A binder for this forkhead-associated protein from Gammaproteobacteria faced a mixed surface, made largely of loops, where aromatic and aliphatic side chains lay among charged and polar ones. Covering greasy groups is generally favorable, but polar groups stripped of water need new partners, and a small helical protein had to manage both at once.

Target sequence: MALIAQLVDDVMVHKFELRKEEVLLGRHPENDIVVDDSAVSSYHAAITLEKNKDFPEFLEFYVKDLGSTNGTFINDTPVEGRQRLHHNDIIRIAWNNFKFVDPKEADLEKTVHMLK

The starting minibinder, 93 residues long: SVKEVLELAKELQEIARNPNITEEELDEIIRILDLAMKYYHREKARAKREGDEEKAELVKELLIELLKLQIATDKVKRRLKKERYQRNRKNNQ

Co-folded model of the target and the binder:
């Protein structure tokens, strides 16, 4: 199950399973992941997912900025448009860091295939 | 075809060994990979309609390898974007 983990000083303090097609992050209590930080916009960012057409057990995850004041970053690079998430990416909104964990992608890289 | 997969694997190896690859060169590799994915999706569907389970399974294995290549090339593209972002910040300061 893919998740994002909120980090404080590199320590995982909260985990949020990504079960919905759209997971909202922001200061407003209506978000799926509520971030209590005045530098975070009310509706700051969204994580979306898509099933792979040929391997529906393989989900592909994306992040997009929802027009936030301070921007959304992946590994210290600003998100422009919709950007794909990969296992171990760090999503930052203001002073808050979230690690994206995707065990299916990690396991896929361990699989060895021989083409016939 | 097998030749197309071998060419993509060769290009991926060149990406890994070439720190100077441009975003334009990488975008072309990504475009070729996307076309190969679309082609083999159609080949899998054709094999299933024709009841050729052996071919359908072979094409599935090929699509898995293409998926791995897509992930690897996307990670290289993100590295290049990060390098461009950092370079532009220094130039604008």
């Amino acid at each position: 199950m893919a998740l994002i983990a909120q980090l404080v000083d590199d320590v995982m303090v909260h985990k949020f399973e990504l079960r919905k097609e759209e997971v909202l992050l922001g200061r407003h209590p209506e978000n799926d992941i509520v971030v209590d930080d005045s530098a975070v916009s009310s509706y700051h960012a969204a994580i979306t997912l898509e099933k792979n057409k040929d391997f529906p057990e393989f989900l592909e995850f994306y992040v997009k900025d929802l027009g936030s004041t301070n921007g959304t970053f992946i590994n210290d690079t600003p998100v422009e448009g919709r950007q794909r998430l990969h296992h171990n990416d760090i999503i930052r909104i203001a002073w808050n860091n979230f690690k994206f964990v995707d065990p299916k992608e990690a396991d896929l890289e361990k699989t060895v295939h021989m083409l016939k | 075809s097998v030749k197309e997969v071998l060419e993509l694997a060769k290009e991926l190896q060149e990406i890994a060994r070439n720190p100077n690859i441009t975003e334009e060169e990488l975008d072309e590799i990504i475009r070729i990979l996307d076309l190969a994915m679309k082609y083999y999706h159609r080949e899998k569907a054709r094999a299933k309609r024709e009841g050729d389970e052996e071919k359908a399974e072979l094409v599935k294995e090929l699509l898995i390898e293409l998926l791995k290549l897509q992930i690897a090339t996307d990670k290289v593209k993100r590295r290049l974007k990060k390098e461009r972002y950092q370079r532009n910040r220094k130039n604008n300061q």

All structures and binding effects described here were computed, and experiments would be needed to confirm them. Each round altered the parent sequence, meaning the best design up to that point.

## Round 1: K75->D

The substitution K75->D, in the binder's third helix, was predicted to impair binding severely. The lysine had rested against target H86 and formed salt bridges with E105 and E109. With aspartate, no reliable binding arrangement emerged, plausibly because a negative charge now faced those glutamates. K75 stayed.

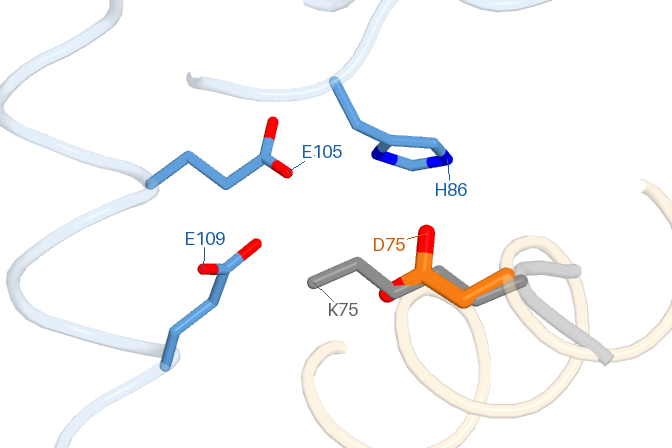
K75->D beside target H86, E105 and E109, with the old side chain gray, the new one orange and target residues blue. Dashes in these pictures mark polar contacts in a single prediction; some don't hold up in repeat predictions, and the text doesn't count them.

## Round 2: K68->S

K68->S was predicted to be tolerated, without benefit, and was not kept. The lysine, also in helix 3, had touched target L108 and T111 and hydrogen-bonded to the T111 backbone. Serine met target V112 instead, suggesting that the original contacts were dispensable.

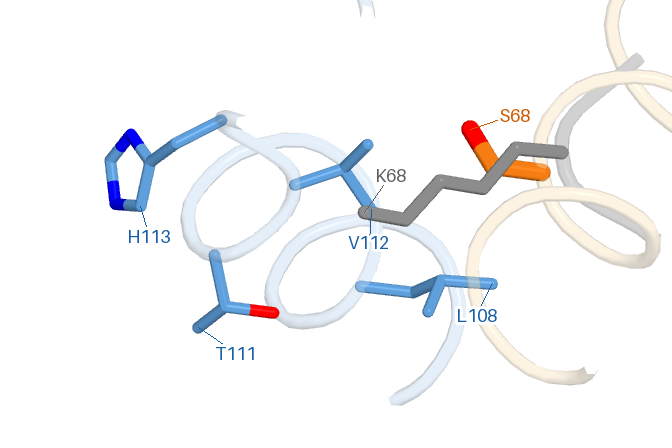
K68->S with target L108, T111, V112 and H113.

## Round 3: L67->Y

With L67->Y, the binder was predicted to bind more tightly, and this became the parent sequence. Leucine had nestled against target F55, F58 and L108. Tyrosine preserved those contacts and added hydrogen bonds to target E60 and R84. Its ring probably satisfied the hydrophobic patch while its hydroxyl reached the charged rim.

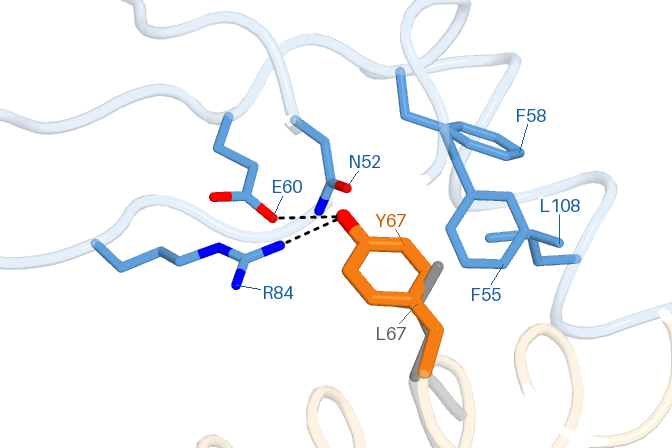
L67->Y among target F55, F58, E60, R84 and L108.

## Round 4: I71->S

I71->S came out far behind in the prediction and was dropped. One helical turn beyond binder Y67, isoleucine had lain against target H86 and E105, whereas the serine variant could not be placed with confidence. Even polar residues offer carbon surfaces for packing, and serine was probably too small to cover them.

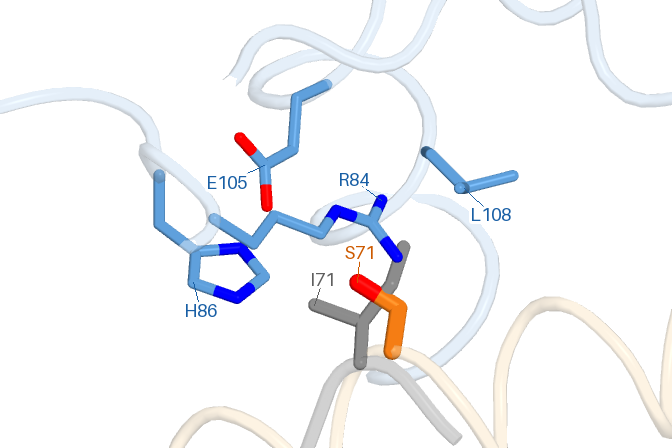
I71->S near target R84, H86, E105 and L108.

## Round 5: E61->V

Predicted binding was essentially unchanged by E61->V, so the parent sequence stood. This helix 3 glutamate had had no lasting partner on the target. Valine reached target H113 and L115, and binder E65 also settled against H113, but extra contact with the end of the target chain apparently counted for little.

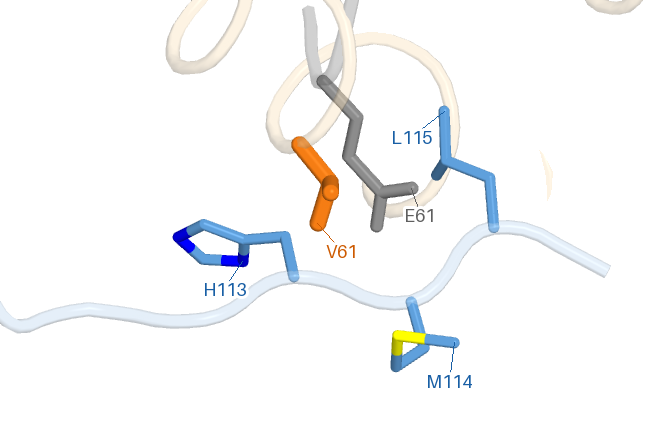
E61->V with target H113, M114 and L115.

## Round 6: K82->S

K82->S came out level in the prediction and was set aside. Late in helix 3, the lysine's hydrogen bond to the backbone of target N75 gave way to one between serine and target T77, perhaps an even trade.

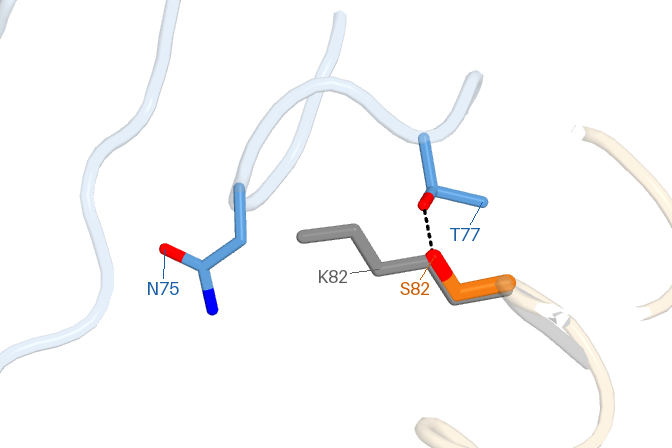
K82->S beside target N75 and T77.

## Round 7: K75->S

The substitution K75->S was predicted to destabilize the complex greatly and was rejected. Without the lysine that had met target H86, E105 and E109, the model found no trustworthy placement. Because serine is uncharged, repulsion alone seemed unlikely to explain round 1: losing the long, positive side chain appeared to be enough.

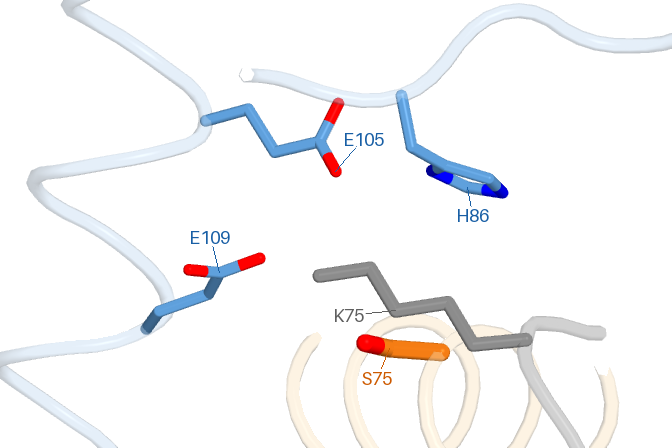
K75->S with target H86, E105 and E109.

## Round 8: E65->D/K68->R

Together, E65->D/K68->R were predicted to be neutral, and neither was retained. Binder E65 had only grazed target H113 and M114, while aspartate contacted H113 and L115 and hydrogen-bonded to the backbone of M114 and L115. Arginine kept the contact with target L108 and bonded to the T111 backbone, and binder K81 gained a hydrogen bond to target Q83. Such bonds may merely have replaced bonds to water.

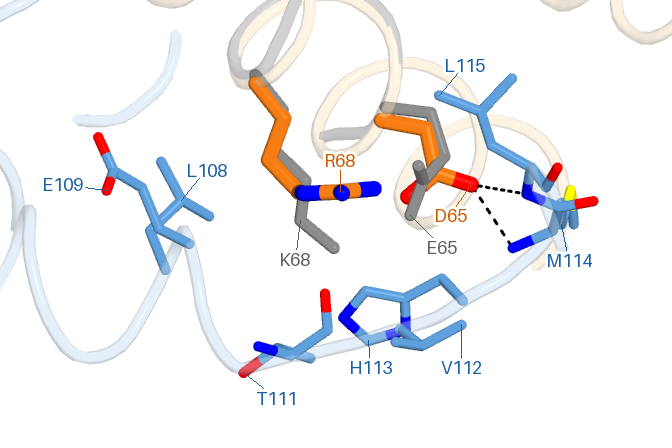
E65->D/K68->R with target L108, T111, H113, M114 and L115.

## Round 9: M37->Q

In helix 2, M37->Q made no appreciable difference to predicted binding, and methionine remained. It had only brushed target D54 and F55, and glutamine made no persistent contact, so there was apparently little to lose in this parent sequence.

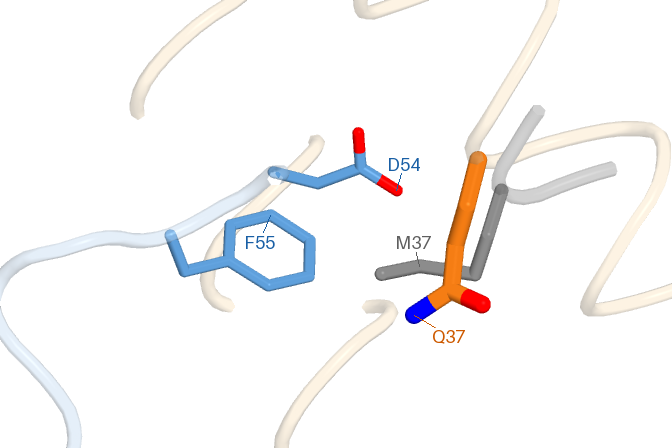
M37->Q near target D54 and F55.

## Round 10: Y67->Q

Y67->Q was predicted to be highly damaging, and tyrosine was kept. The variant yielded no dependable model of the complex. Glutamine can form hydrogen bonds, but it lacks the broad nonpolar surface that both leucine and tyrosine had offered target F55, F58 and L108. Hydrophobic packing therefore seemed fundamental here.

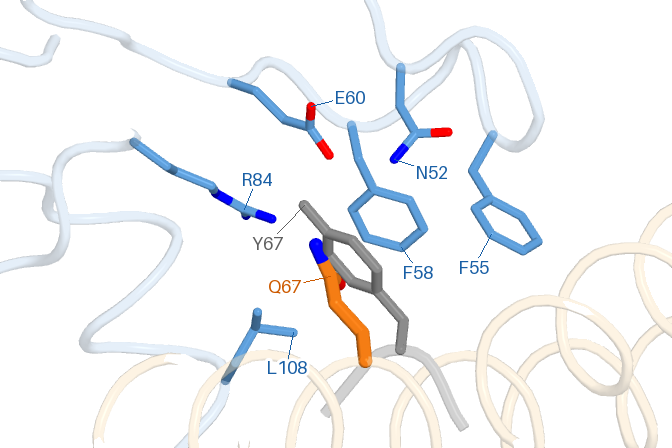
Y67->Q among target F55, F58, E60, R84 and L108.

## Round 11: K10->Q/K44->R

The pair K10->Q/K44->R was predicted to bind about as tightly as the parent sequence and was not adopted. In helix 1, K10 had contacted target L115 and bonded to the K116 backbone, whereas glutamine only skimmed L115. In helix 2, both lysine and arginine at position 44 scarcely reached target D54. Gains and losses elsewhere in the interface may have offset each other.

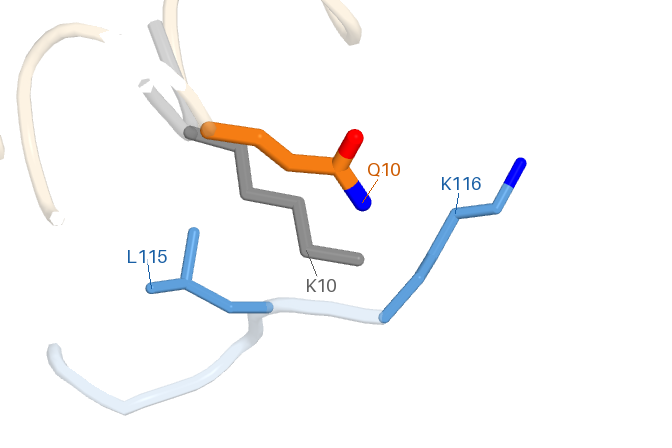
K10->Q beside target L115 and K116.

## Round 12: L63->G/R78->Q

L63->G/R78->Q was predicted to improve binding greatly, and both helix 3 substitutions entered the parent sequence. Arginine had contacted target H86 and formed a salt bridge with D89. Glutamine gave those up, kept the hydrogen bond to the target R84 backbone, and both touched and hydrogen-bonded to Q83.

Glycine largely surrendered leucine's contact with target F55, but binder M37 and Y40 now packed against that ring, with M37 also meeting target D54. Removing bulk may have let helix 2 approach. Meanwhile, binder I64 left F55, and binder Y67 lost its bond to target E60. Neither substitution was tested alone, so the credit could not be divided.

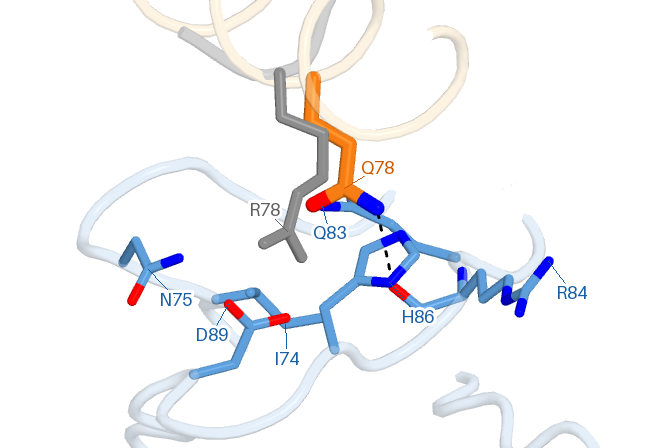
R78->Q with target Q83, R84, H86 and D89.

## Round 13: M37->I

M37->I came out ahead in the prediction and was carried forward. Isoleucine lay against target D54 and F55, as methionine now had, while binder H41 exchanged its earlier D54 contacts for a bond to that residue's backbone. Binder K68 lost contact with target V112. These changes did not clearly explain the gain, though a less flexible side chain may have cost less to hold in place.

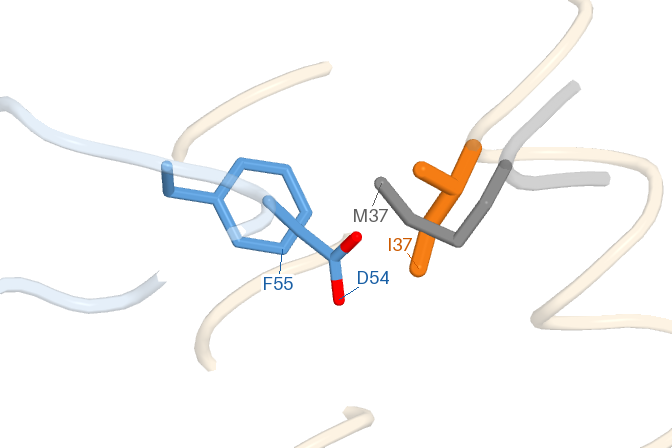
M37->I beside target D54 and F55.

## Round 14: R17->K

The helix 1 substitution R17->K left predicted binding much as it was and was not kept. Arginine had been marginally in contact with target E109, and lysine had no regular partner, consistent with a peripheral position.

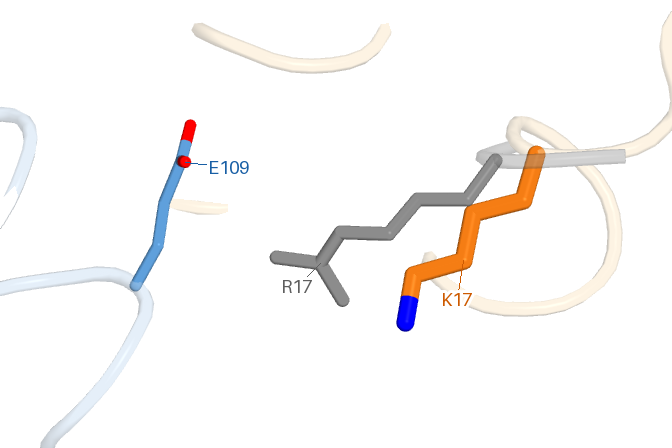
R17->K near target E109.

## Round 15: I71->W

I71->W was predicted to be tolerated but no better, so isoleucine stayed. Where isoleucine had touched target E105, tryptophan also hydrogen-bonded to it and spread over L108, E109 and V112. Binder R17 gained contacts with target V112 and H113, but binder K75 lost its salt bridge to E105, which may have cancelled the gains.

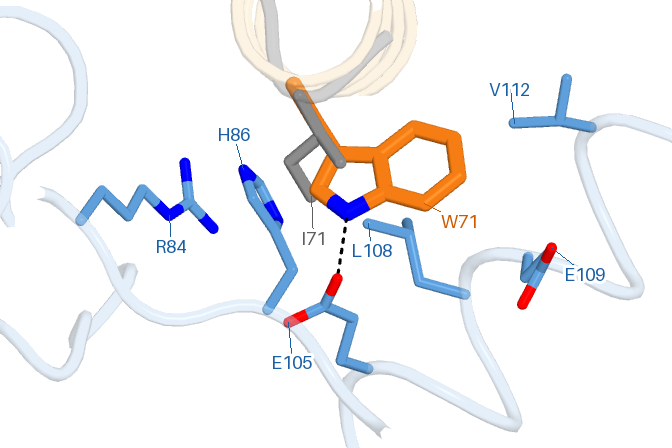
I71->W among target E105, L108, E109 and V112.

## Round 16: Y67->M/K82->V

The Y67->M/K82->V variant was predicted to bind far more weakly and was discarded. Methionine still met target F55 and F58 but lost L108 and the hydrogen bond to R84. Valine traded the bond to the target N75 backbone for contact with T77. Earlier rounds made the loss of tyrosine the likelier cause, although neither substitution was isolated.

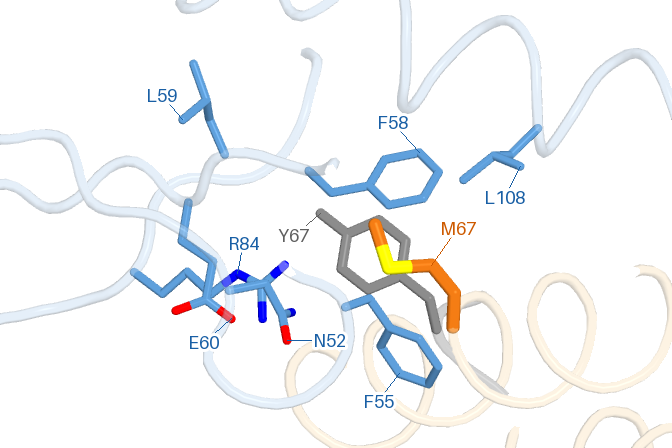
Y67->M with target F55, F58, R84 and L108.

## The resulting design

The best design came from round 13. It carried M37->I/L63->G/L67->Y/R78->Q and was predicted to bind far more tightly than the starting design, with a confidently modelled interface.

Final sequence: SVKEVLELAKELQEIARNPNITEEELDEIIRILDLAIKYYHREKARAKREGDEEKAELVKELGIELYKLQIATDKVKQRLKKERYQRNRKNNQ

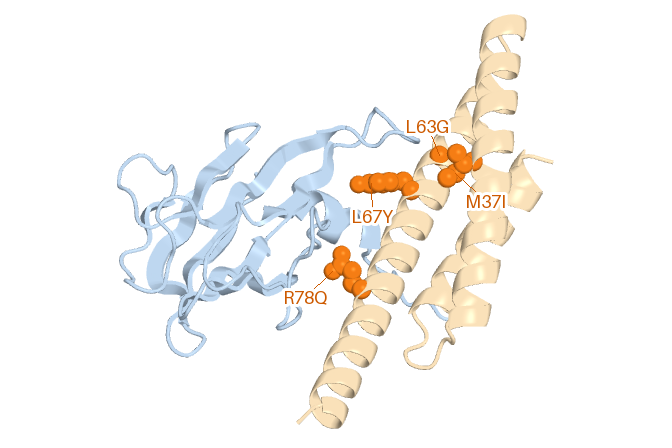
The final complex, with the target pale blue, the binder pale orange and side chains that differ from the start as orange spheres.

## What the target wanted

The predictions favored an interface carried by binder positions 67, 71 and 75, along one face of helix 3. Position 67 did best with tyrosine, which covered target F55, F58 and L108 and hydrogen-bonded to R84. Position 71 called for hydrophobic bulk, with isoleucine and tryptophan about equal, and position 75 for a long, positive side chain facing target E105 and E109.

Around this core, the predictions preferred glycine at 63 together with glutamine at 78 and, in that setting, isoleucine at 37 against target D54 and F55. They argued against glutamine at 67, probably methionine there too, serine at 71, and serine or aspartate at 75. Extra contacts with the end of the target chain brought no predicted advantage.